Engineer: The target is a putative phage tail assembly chaperone from Escherichia coli, possibly just one domain of it, and the binder is an antibody Fv.

Target sequence: MTFIPTVKAYNDLQNDFMPDNKIAPLKNYLRRIVIKEHRDLLNQLLEKPGMPASLATAVNNEFVPEVEITVKK

Starting design: VH: EVQLVESGGGLVQPGGSLRLSCAASGFTSSRPVTHWVRQAPGKGLEWVAGIFHPNGKTYYADSVKGRFTISADTSKNTAYLQMNSLRAEDTAVYYCARGEGLHAMVPIYWGQGTLVTVSS VL: DIQMTQSPSSLSASVGDRVTITCRASQDVLTFLAWYQQKPGKAPKLLISWASRLESGVPSRFSGSGSGTDFTLTISSLQPEDFATYYCQQTYSTVSTFGQGTKVEIK

The predicted pose of the binder on its target:
């Protein structure tokens, strides 16, 4: 299954993630970043207990957005 | 540079009250969670309370529920732990810690700790 | 509350040893599990979040694995600065809990 994470999607996840609301933001994040060809497969997998957390963990372990900004002057 | 500084610890008699403060500096997030975690002398870590600053929702360990109150003052970038009806088993170093976003429940930044001693 | 049980409570090891510490939750916590290192007189330091995510600045000899109820922290080659007490923490519940700790000592 293929995901293309973006800074916007990651920031949206961080802004939506709450102490008492974790799973729905994770599902929404995964839906935003999955490639079109895998949308139906993802929706099926997200109905399995624990799958949103497991998939988001795997994605973010590999694709954490990294912004390195060098400012001259 | 992010910093958390606890204050307000001290010696108090059983049944007494004490208010701890956690002053934060260098943070840019608008969505922090502040945690209080305590450690009795020679013992392990015990999570005590948390507050999600944007909406003021609070969470407590059963051991302190009804006796401790966590609060936050966003304008001062400070969180508080009001401890009432103190018992000997509340004796500990109290750390404040802060998380946000995907680390909301996972405190990344920790203060130095403040000692609370509850003794006759 | 969710009970977290670490094994072993303490261990002795030599520099260069592979060290494994386990943590068991009383109920499913998915991947919401963190590991901390604490040295005497210091605040805890976060090593791993989300069961397996190595935190920035943490040496790559540390790794975490597991999901659900059984979790492992591994130090692939123990270094002198790794002698400390290690704690797991479940972050699944809004009422978080720590394991009792594992003290890693030099032989």
């Amino acid at each position: 299954m293929t995901f293309i994470p973006t800074v916007k999607a990651y920031n949206d996840l961080q802004n939506d993630f709450m102490p008492d609301n974790k799973i729905a933001p994770l599902k929404n994040y995964l839906r935003r970043i999955v490639i079109k060809e895998h949308r139906d497969l993802l929706n099926q997998l997200l109905e399995k207990p624990g799958m949103p957390a497991s998939l988001a963990t795997a994605v973010n372990n590999e694709f954490v957005p990294e912004v390195e900004i060098t400012v001259k002057k | 540079e992010v910093q958390l500084v606890e204050s307000g610890g001290g010696l108090v008699q059983p049944g007494g009250s004490l208010r701890l403060s956690c002053a934060a500096s260098g943070f840019t997030s608008s969505r922090p969670v502040t945690h209080w975690v305590r450690q009795a002398p020679g013992k392990g870590l015990e999570w005590v309370a948390g507050i999600f600053h944007p909406n003021g929702k609070t969470y407590y360990a059963d051991s302190v529920k009804g006796r401790f109150t966590i609060s936050a003052d966003t304008s001062k970038n400070t969180a508080y732990l009001q401890m009432n009806s103190l018992r000997a088993e509340d004796t500990a170093v109290y750390y404040c810690a802060r998380g946000e976003g995907l680390h909301a429940m996972v405190p990344i930044y920790w203060g130095q700790g403040t000692l609370v001693t509850v003794s006759s | 509350d969710i009970q977290m049980t670490q094994s072993p409570s303490s261990l002795s090891a030599s520099v260069g040893d592979r060290v494994t510490i386990t943590c068991r939750a009383s109920q499913d916590v998915l991947t919401f599990l963190a590991w901390y290192q604490q040295k005497p007189g210091k605040a805890p330091k976060l090593l791993i979040s989300w069961a397996s995510r190595l935190e920035s600045g943490v040496p790559s000899r540390f790794s975490g694995s597991g999901s659900g109820t059984d979790f492992t922290l591994t130090i692939s080659s123990l270094q002198p600065e790794d002698f400390a007490t290690y704690y797991c923490q479940q972050t699944y519940s809004t009422v978080s809990t720590f394991g009792q700790g594992t003290k890693v000592e030099i032989k």

Where does the antibody sit?

Analyst: On a site combining helical residues, including target Y10, L13, Q14, K22, I23, A53, T57 and N61, with a loop spanning target F17, M18, P19 and D20. Numbering is sequential along each chain, not a standard antibody scheme. All structures and binding effects here are computed, not measured.

Engineer: What happens with N to D at heavy position 55 and Y to Q at light position 92?

Analyst: Predicted binding is stronger, and this variant becomes the baseline. Heavy D55 in CDR-H2 only grazes target M18, as the asparagine does. Light Q92 in CDR-L3 keeps the hydrogen bond to target K22, which uses the antibody's backbone and so needs no tyrosine ring. These unchanged contacts don't explain the gain.

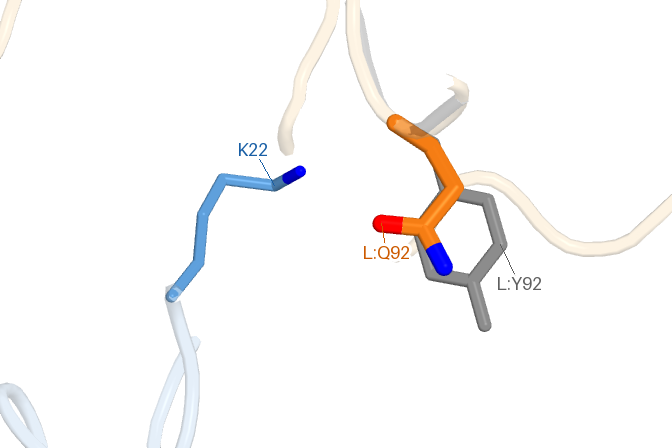
Y to Q at light position 92 beside target K22, with the old side chain gray, the new one orange and target residues blue. Here and below, any dashes link polar atoms that lie close in one sampled model; the text goes by what most predictions agree on, which may be fewer bonds.

Engineer: And R to L at heavy position 31, with W to I at light position 50?

Analyst: The modelled interface deteriorates sharply, and the antibody has no reliable placement. In the baseline, heavy R31 in CDR-H1 hydrogen-bonds to the backbone of target N15, while light W50 in CDR-L2 lies against target F17, L26 and T57. Leucine's side chain cannot donate that bond, and isoleucine lacks the broad ring, so either loss could matter.

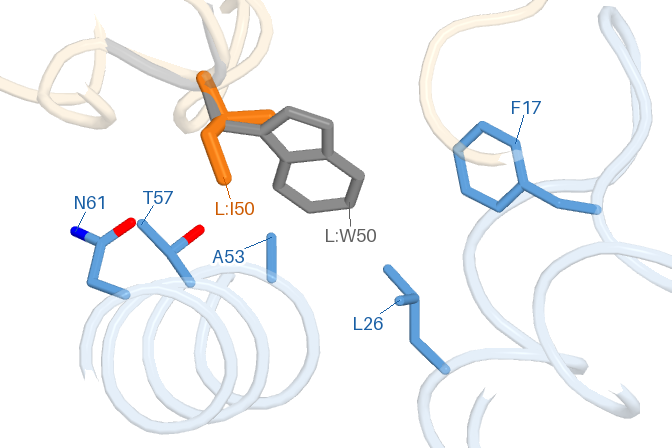
W to I at light position 50, overlaid on the earlier pose, with target F17, L26, A53, T57 and N61.

Engineer: How about F to Y at light position 32 and S to Q at light position 52?

Analyst: Predicted binding is much weaker, with no trustworthy pose. Baseline light F32 in CDR-L1 rests against target K22, I23 and A53, and light S52 hydrogen-bonds to target N61. An added hydroxyl may fit poorly in that largely nonpolar patch, or glutamine may be too long to replace serine.

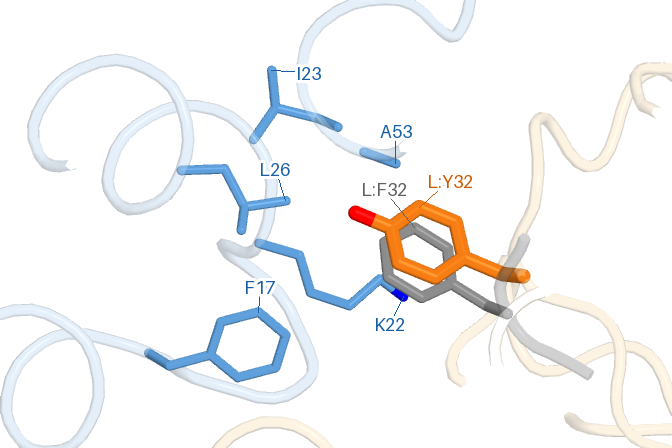
F to Y at light position 32, with target F17, K22, I23, L26 and A53.

Engineer: What about L to R at heavy position 102 and L to K at light position 30?

Analyst: The modelled interaction gets far weaker, and its geometry is uncertain. Heavy L102 in CDR-H3 normally nestles among target Y10, L13, Q14 and F17, and light L30 meets target A53. Both mutations put a charge where a hydrophobic side chain sits, which probably makes burial costly.

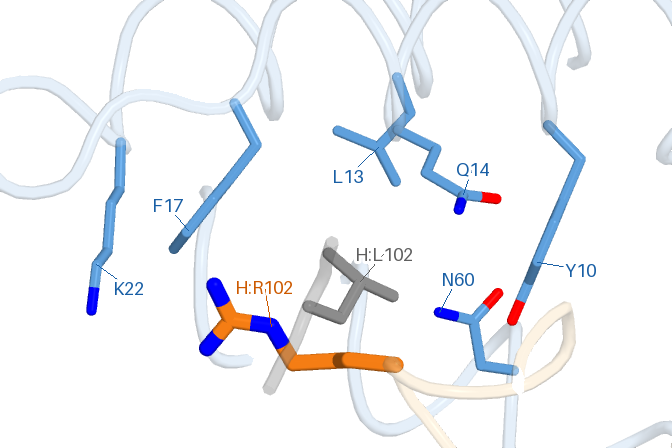
L to R at heavy position 102, with target Y10, L13, Q14, F17, K22 and N60.

Engineer: Suppose we take T to S at light position 31 and R to K at light position 53?

Analyst: Predicted binding is weaker. Light T31 hydrogen-bonds to target T57, whereas serine only skims target A53 and S54. Threonine's methyl may help orient the hydroxyl. At light 53, both arginine and lysine merely brush the area around target N60 and N61. Heavy R31 also loses its packing against target N15, and light L30 against target A53.

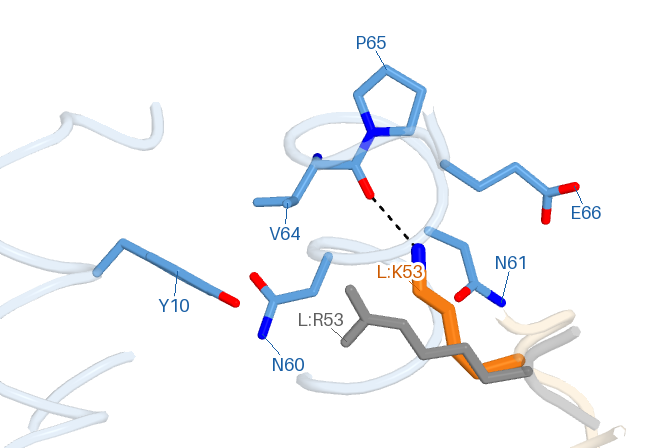
R to K at light position 53, with target Y10, N60, N61, V64, P65 and E66.

Engineer: What comes of D to L at heavy position 55 with F to Y at light position 32?

Analyst: The modelled interface deteriorates severely, leaving no dependable pose. Heavy D55 has only a marginal contact with target M18 to lose, while light F32 lies against target K22, I23 and A53. Both variants with tyrosine there fare badly, which casts suspicion on the hydroxyl, though neither isolates it.

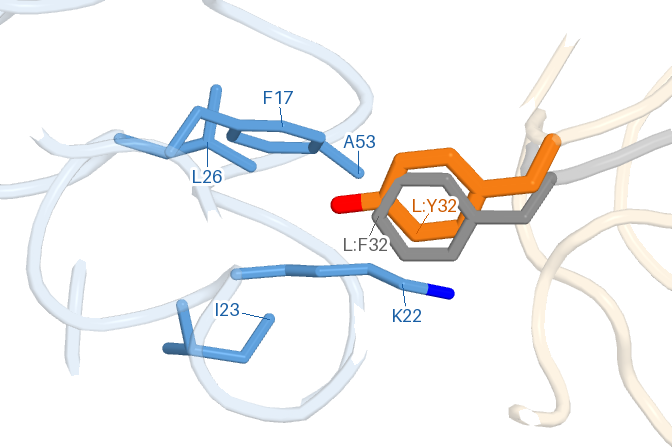
F to Y at light position 32, near target F17, K22, I23, L26 and A53.

Engineer: And H to Y at heavy position 103, with A to Q at heavy position 104?

Analyst: The modelled interaction gets stronger, so both mutations enter the baseline. Neither original CDR-H3 residue has a lasting target contact, nor does heavy Y103. Heavy Q104, however, reaches along target F17, M18 and P19 and hydrogen-bonds to the F17 backbone. Heavy R31 adds bonds to the target Q14 and F17 backbone, and light L30 takes over target I23 from light F32. Glutamine's reach and amide plausibly suit this exposed backbone, though the tyrosine could help indirectly.

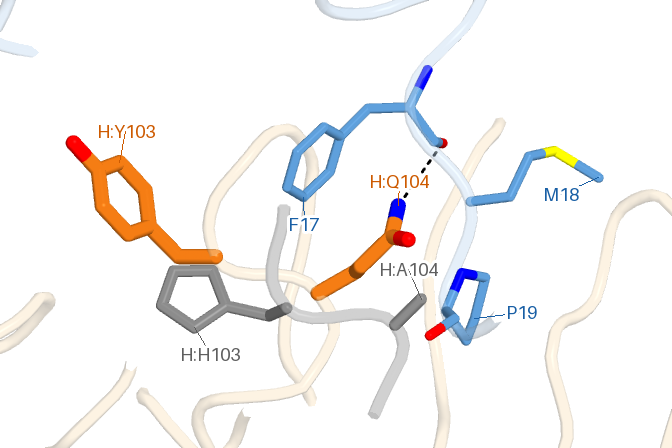
H to Y at heavy position 103 and A to Q at heavy position 104, with target F17, M18 and P19.

Engineer: How does L to Y at heavy position 102 fare alongside R to Y at light position 53?

Analyst: Predicted binding is far weaker. Heavy Y102 keeps target L13 and F17 but trades Y10 and Q14 for L26 and N60. Light Y53 goes beyond arginine's glancing contact, lying against target T57 and hydrogen-bonding to N61. Yet light W50 loses target F17, A56 and T57, so the new rings may gain their contacts at the tryptophan's expense.

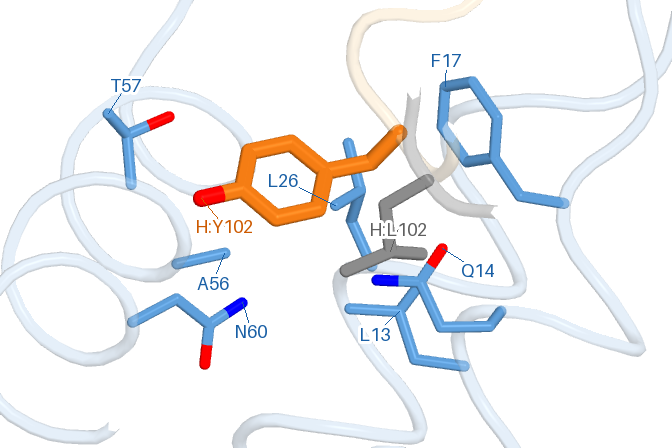
L to Y at heavy position 102, with target L13, Q14, F17, L26, A56, T57 and N60.

Engineer: What about L to M at heavy position 102 and Q to W at heavy position 104?

Analyst: The modelled interaction gets weaker. Heavy M102 exchanges target F17 for N60, retains Y10, L13 and Q14, and bonds to Q14 through its own backbone. Heavy W104 still covers target F17, M18 and P19, but without glutamine's hydrogen bond. Light L30 loses target I23, and light W50 loses target A56. Covering the loop with a larger side chain apparently isn't enough.

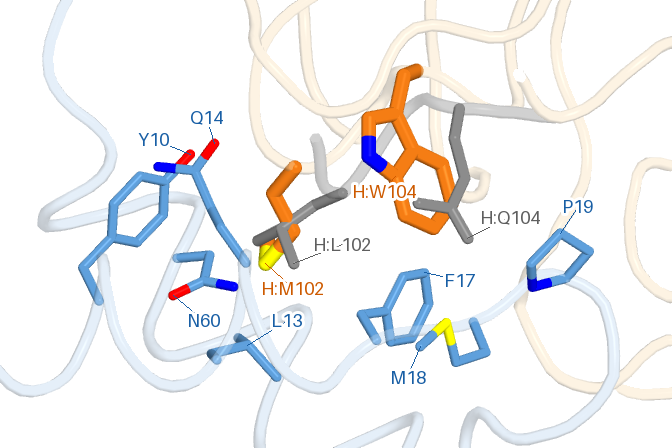
L to M at heavy position 102 and Q to W at heavy position 104, with target Y10, L13, Q14, F17, M18, P19 and N60.

Engineer: And F to L at light position 32, with T to I at light position 91?

Analyst: The modelled interface deteriorates greatly. Light F32 sits against target K22 and A53, but leucine only grazes K22. Light 91 stays on the fringe of that lysine with either side chain. Heavy R31 also loses its bonds to target Q14 and F17. Considering the tyrosine variants too, light 32 seems to prefer a flat, entirely nonpolar ring.

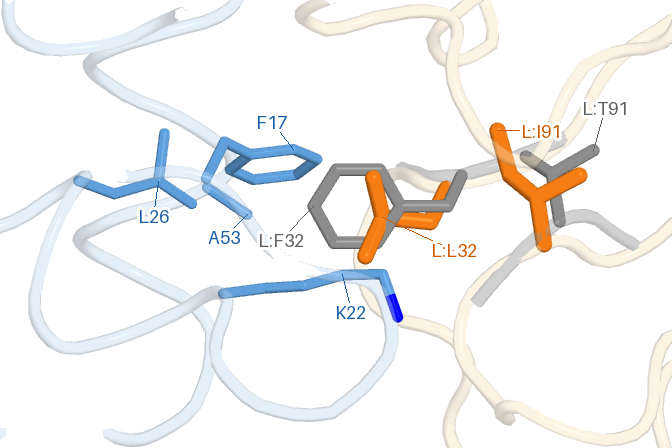
F to L at light position 32 and T to I at light position 91, with target F17, K22, L26 and A53.

Engineer: What follows from F to Y at heavy position 52 and L to Y at heavy position 102?

Analyst: Predicted binding is much weaker. Heavy Y52 preserves phenylalanine's contacts with target M18 and P19. Heavy Y102 keeps target L13 and hydrogen-bonds to N60, but gives up Y10, Q14 and F17, while heavy R31 loses its bonds to target Q14 and F17. Leucine's compact shape probably fits best here, although every replacement comes with another mutation.

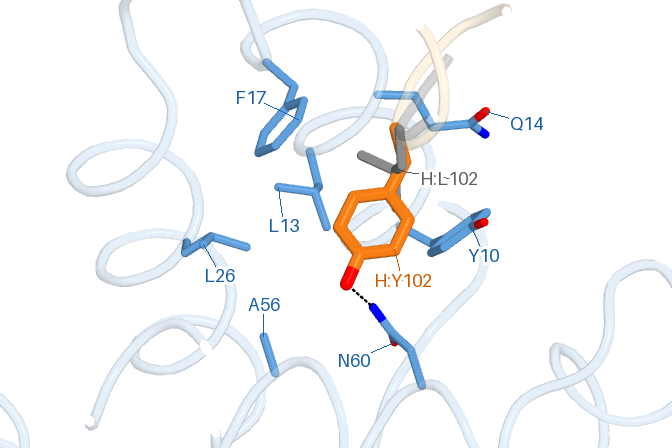
L to Y at heavy position 102, with target Y10, L13, Q14, F17, L26, A56 and N60.

Engineer: How about K to D at heavy position 57 and L to I at light position 30?

Analyst: The modelled interaction gets far weaker. Heavy K57 forms a salt bridge with target D20; aspartate makes no persistent contact and would be expected to repel it. Light I30 keeps target I23 but swaps A53 for G50. Nearby, light T31 loses its bond to target T57, so the altered branching may contribute too.

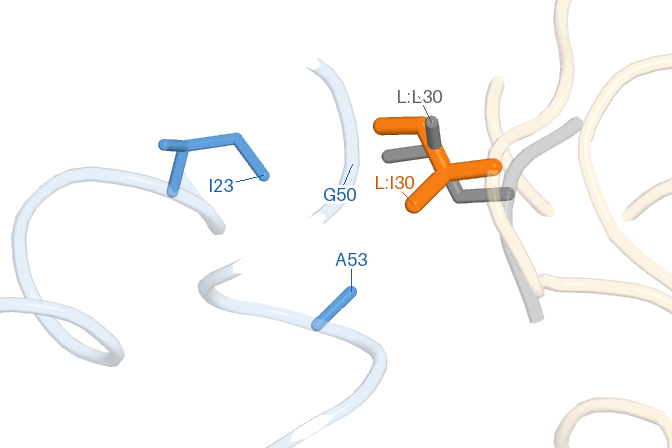
L to I at light position 30, with target I23, G50 and A53.

Engineer: And R to D at heavy position 31, with V to Q at heavy position 33?

Analyst: Predicted binding is far weaker. Heavy R31 bonds to the backbone of target Q14, N15 and F17, and aspartate loses all of that. Like leucine, it lacks arginine's reach and donor groups, a likely explanation. Heavy Q33, like valine, only skims target P19. Heavy M105 gains target F17 and M18, evidently without compensating.

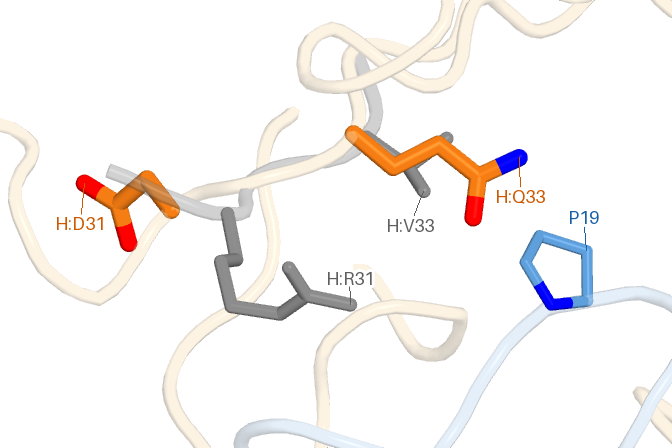
R to D at heavy position 31 and V to Q at heavy position 33, with target P19 and the old binder overlaid on the new pose.

Engineer: What happens with Y to K at heavy position 59 and S to E at light position 52?

Analyst: The modelled interface deteriorates markedly. Heavy Y59 lies against target P19, while lysine finds no stable partner. Aromatic faces suit proline rings, so that loss probably matters. Light S52 is only loosely near target T57 and N61 in this baseline, and glutamate settles against T57. Heavy Q104 also loses target M18.

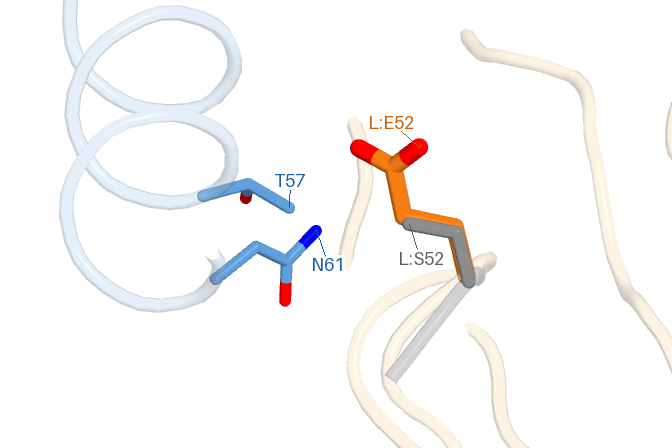
S to E at light position 52, with target T57 and N61.

Engineer: And Y to L at heavy position 59, with T to L at light position 31?

Analyst: The modelled interaction gets much weaker, and no placement is convincing. The mutations remove the aromatic ring beside target P19 and the hydroxyl that bonds to target T57. That fits the earlier lysine and serine results at these positions, but the two effects can't be separated.

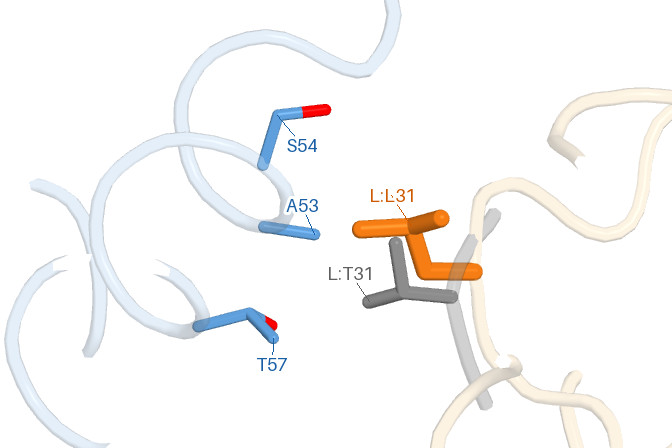
T to L at light position 31, with target A53, S54 and T57.

Engineer: What about V to M at heavy position 33 and Y to N at heavy position 109?

Analyst: Predicted binding is stronger, and this becomes the baseline. Heavy M33 rests against target P19, which valine scarcely reaches, although heavy R31 loses its bond to target F17. Since glutamine makes no such contact, nonpolar character probably matters as well as length. Heavy 109 has no sustained target contact before or after, but an indirect contribution remains possible.

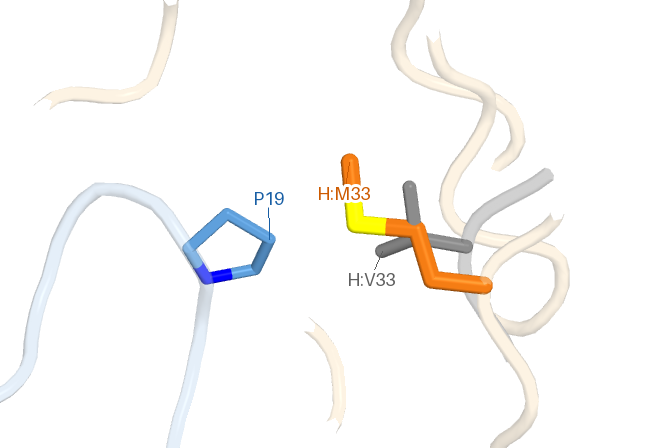
V to M at heavy position 33, with target P19.

Engineer: Which design is best overall?

Analyst: That one, carrying heavy M33, D55, Y103, Q104 and N109, plus light Q92. Its predicted binding is far stronger than the starting design's, and its interface is modelled with confidence.

Final design: VH: EVQLVESGGGLVQPGGSLRLSCAASGFTSSRPMTHWVRQAPGKGLEWVAGIFHPDGKTYYADSVKGRFTISADTSKNTAYLQMNSLRAEDTAVYYCARGEGLYQMVPINWGQGTLVTVSS VL: DIQMTQSPSSLSASVGDRVTITCRASQDVLTFLAWYQQKPGKAPKLLISWASRLESGVPSRFSGSGSGTDFTLTISSLQPEDFATYYCQQTQSTVSTFGQGTKVEIK

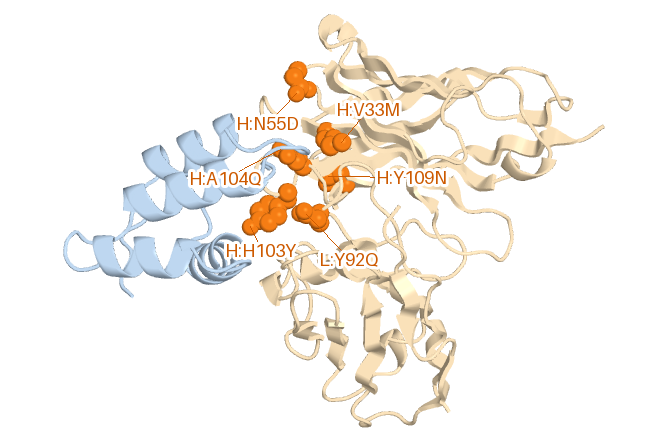
The final complex, with the target pale blue, the binder pale orange and side chains that differ from the start as orange spheres.

Engineer: So what does this target want from a binder?

Analyst: The mutations come in pairs, so individual preferences are inferences. The predictions favor surrounding target P19 with aromatic heavy F52 and Y59 and flexible, nonpolar heavy M33 and M105. They favor long hydrogen-bond donors, heavy R31 and Q104, along the target backbone from Q14 to F17, and positive heavy K57 opposite target D20.

On the helices, they favor leucine at heavy 102 and light 30, an unsubstituted ring at light F32, a broad ring at light W50, and small hydroxyl side chains at light T31 and S52. They disfavor charges in the hydrophobic patches, tyrosine at heavy 102 or light 32, acids at heavy 31 or 57, and trading the rings at heavy 59, light 32 or light 50 for nonaromatic side chains.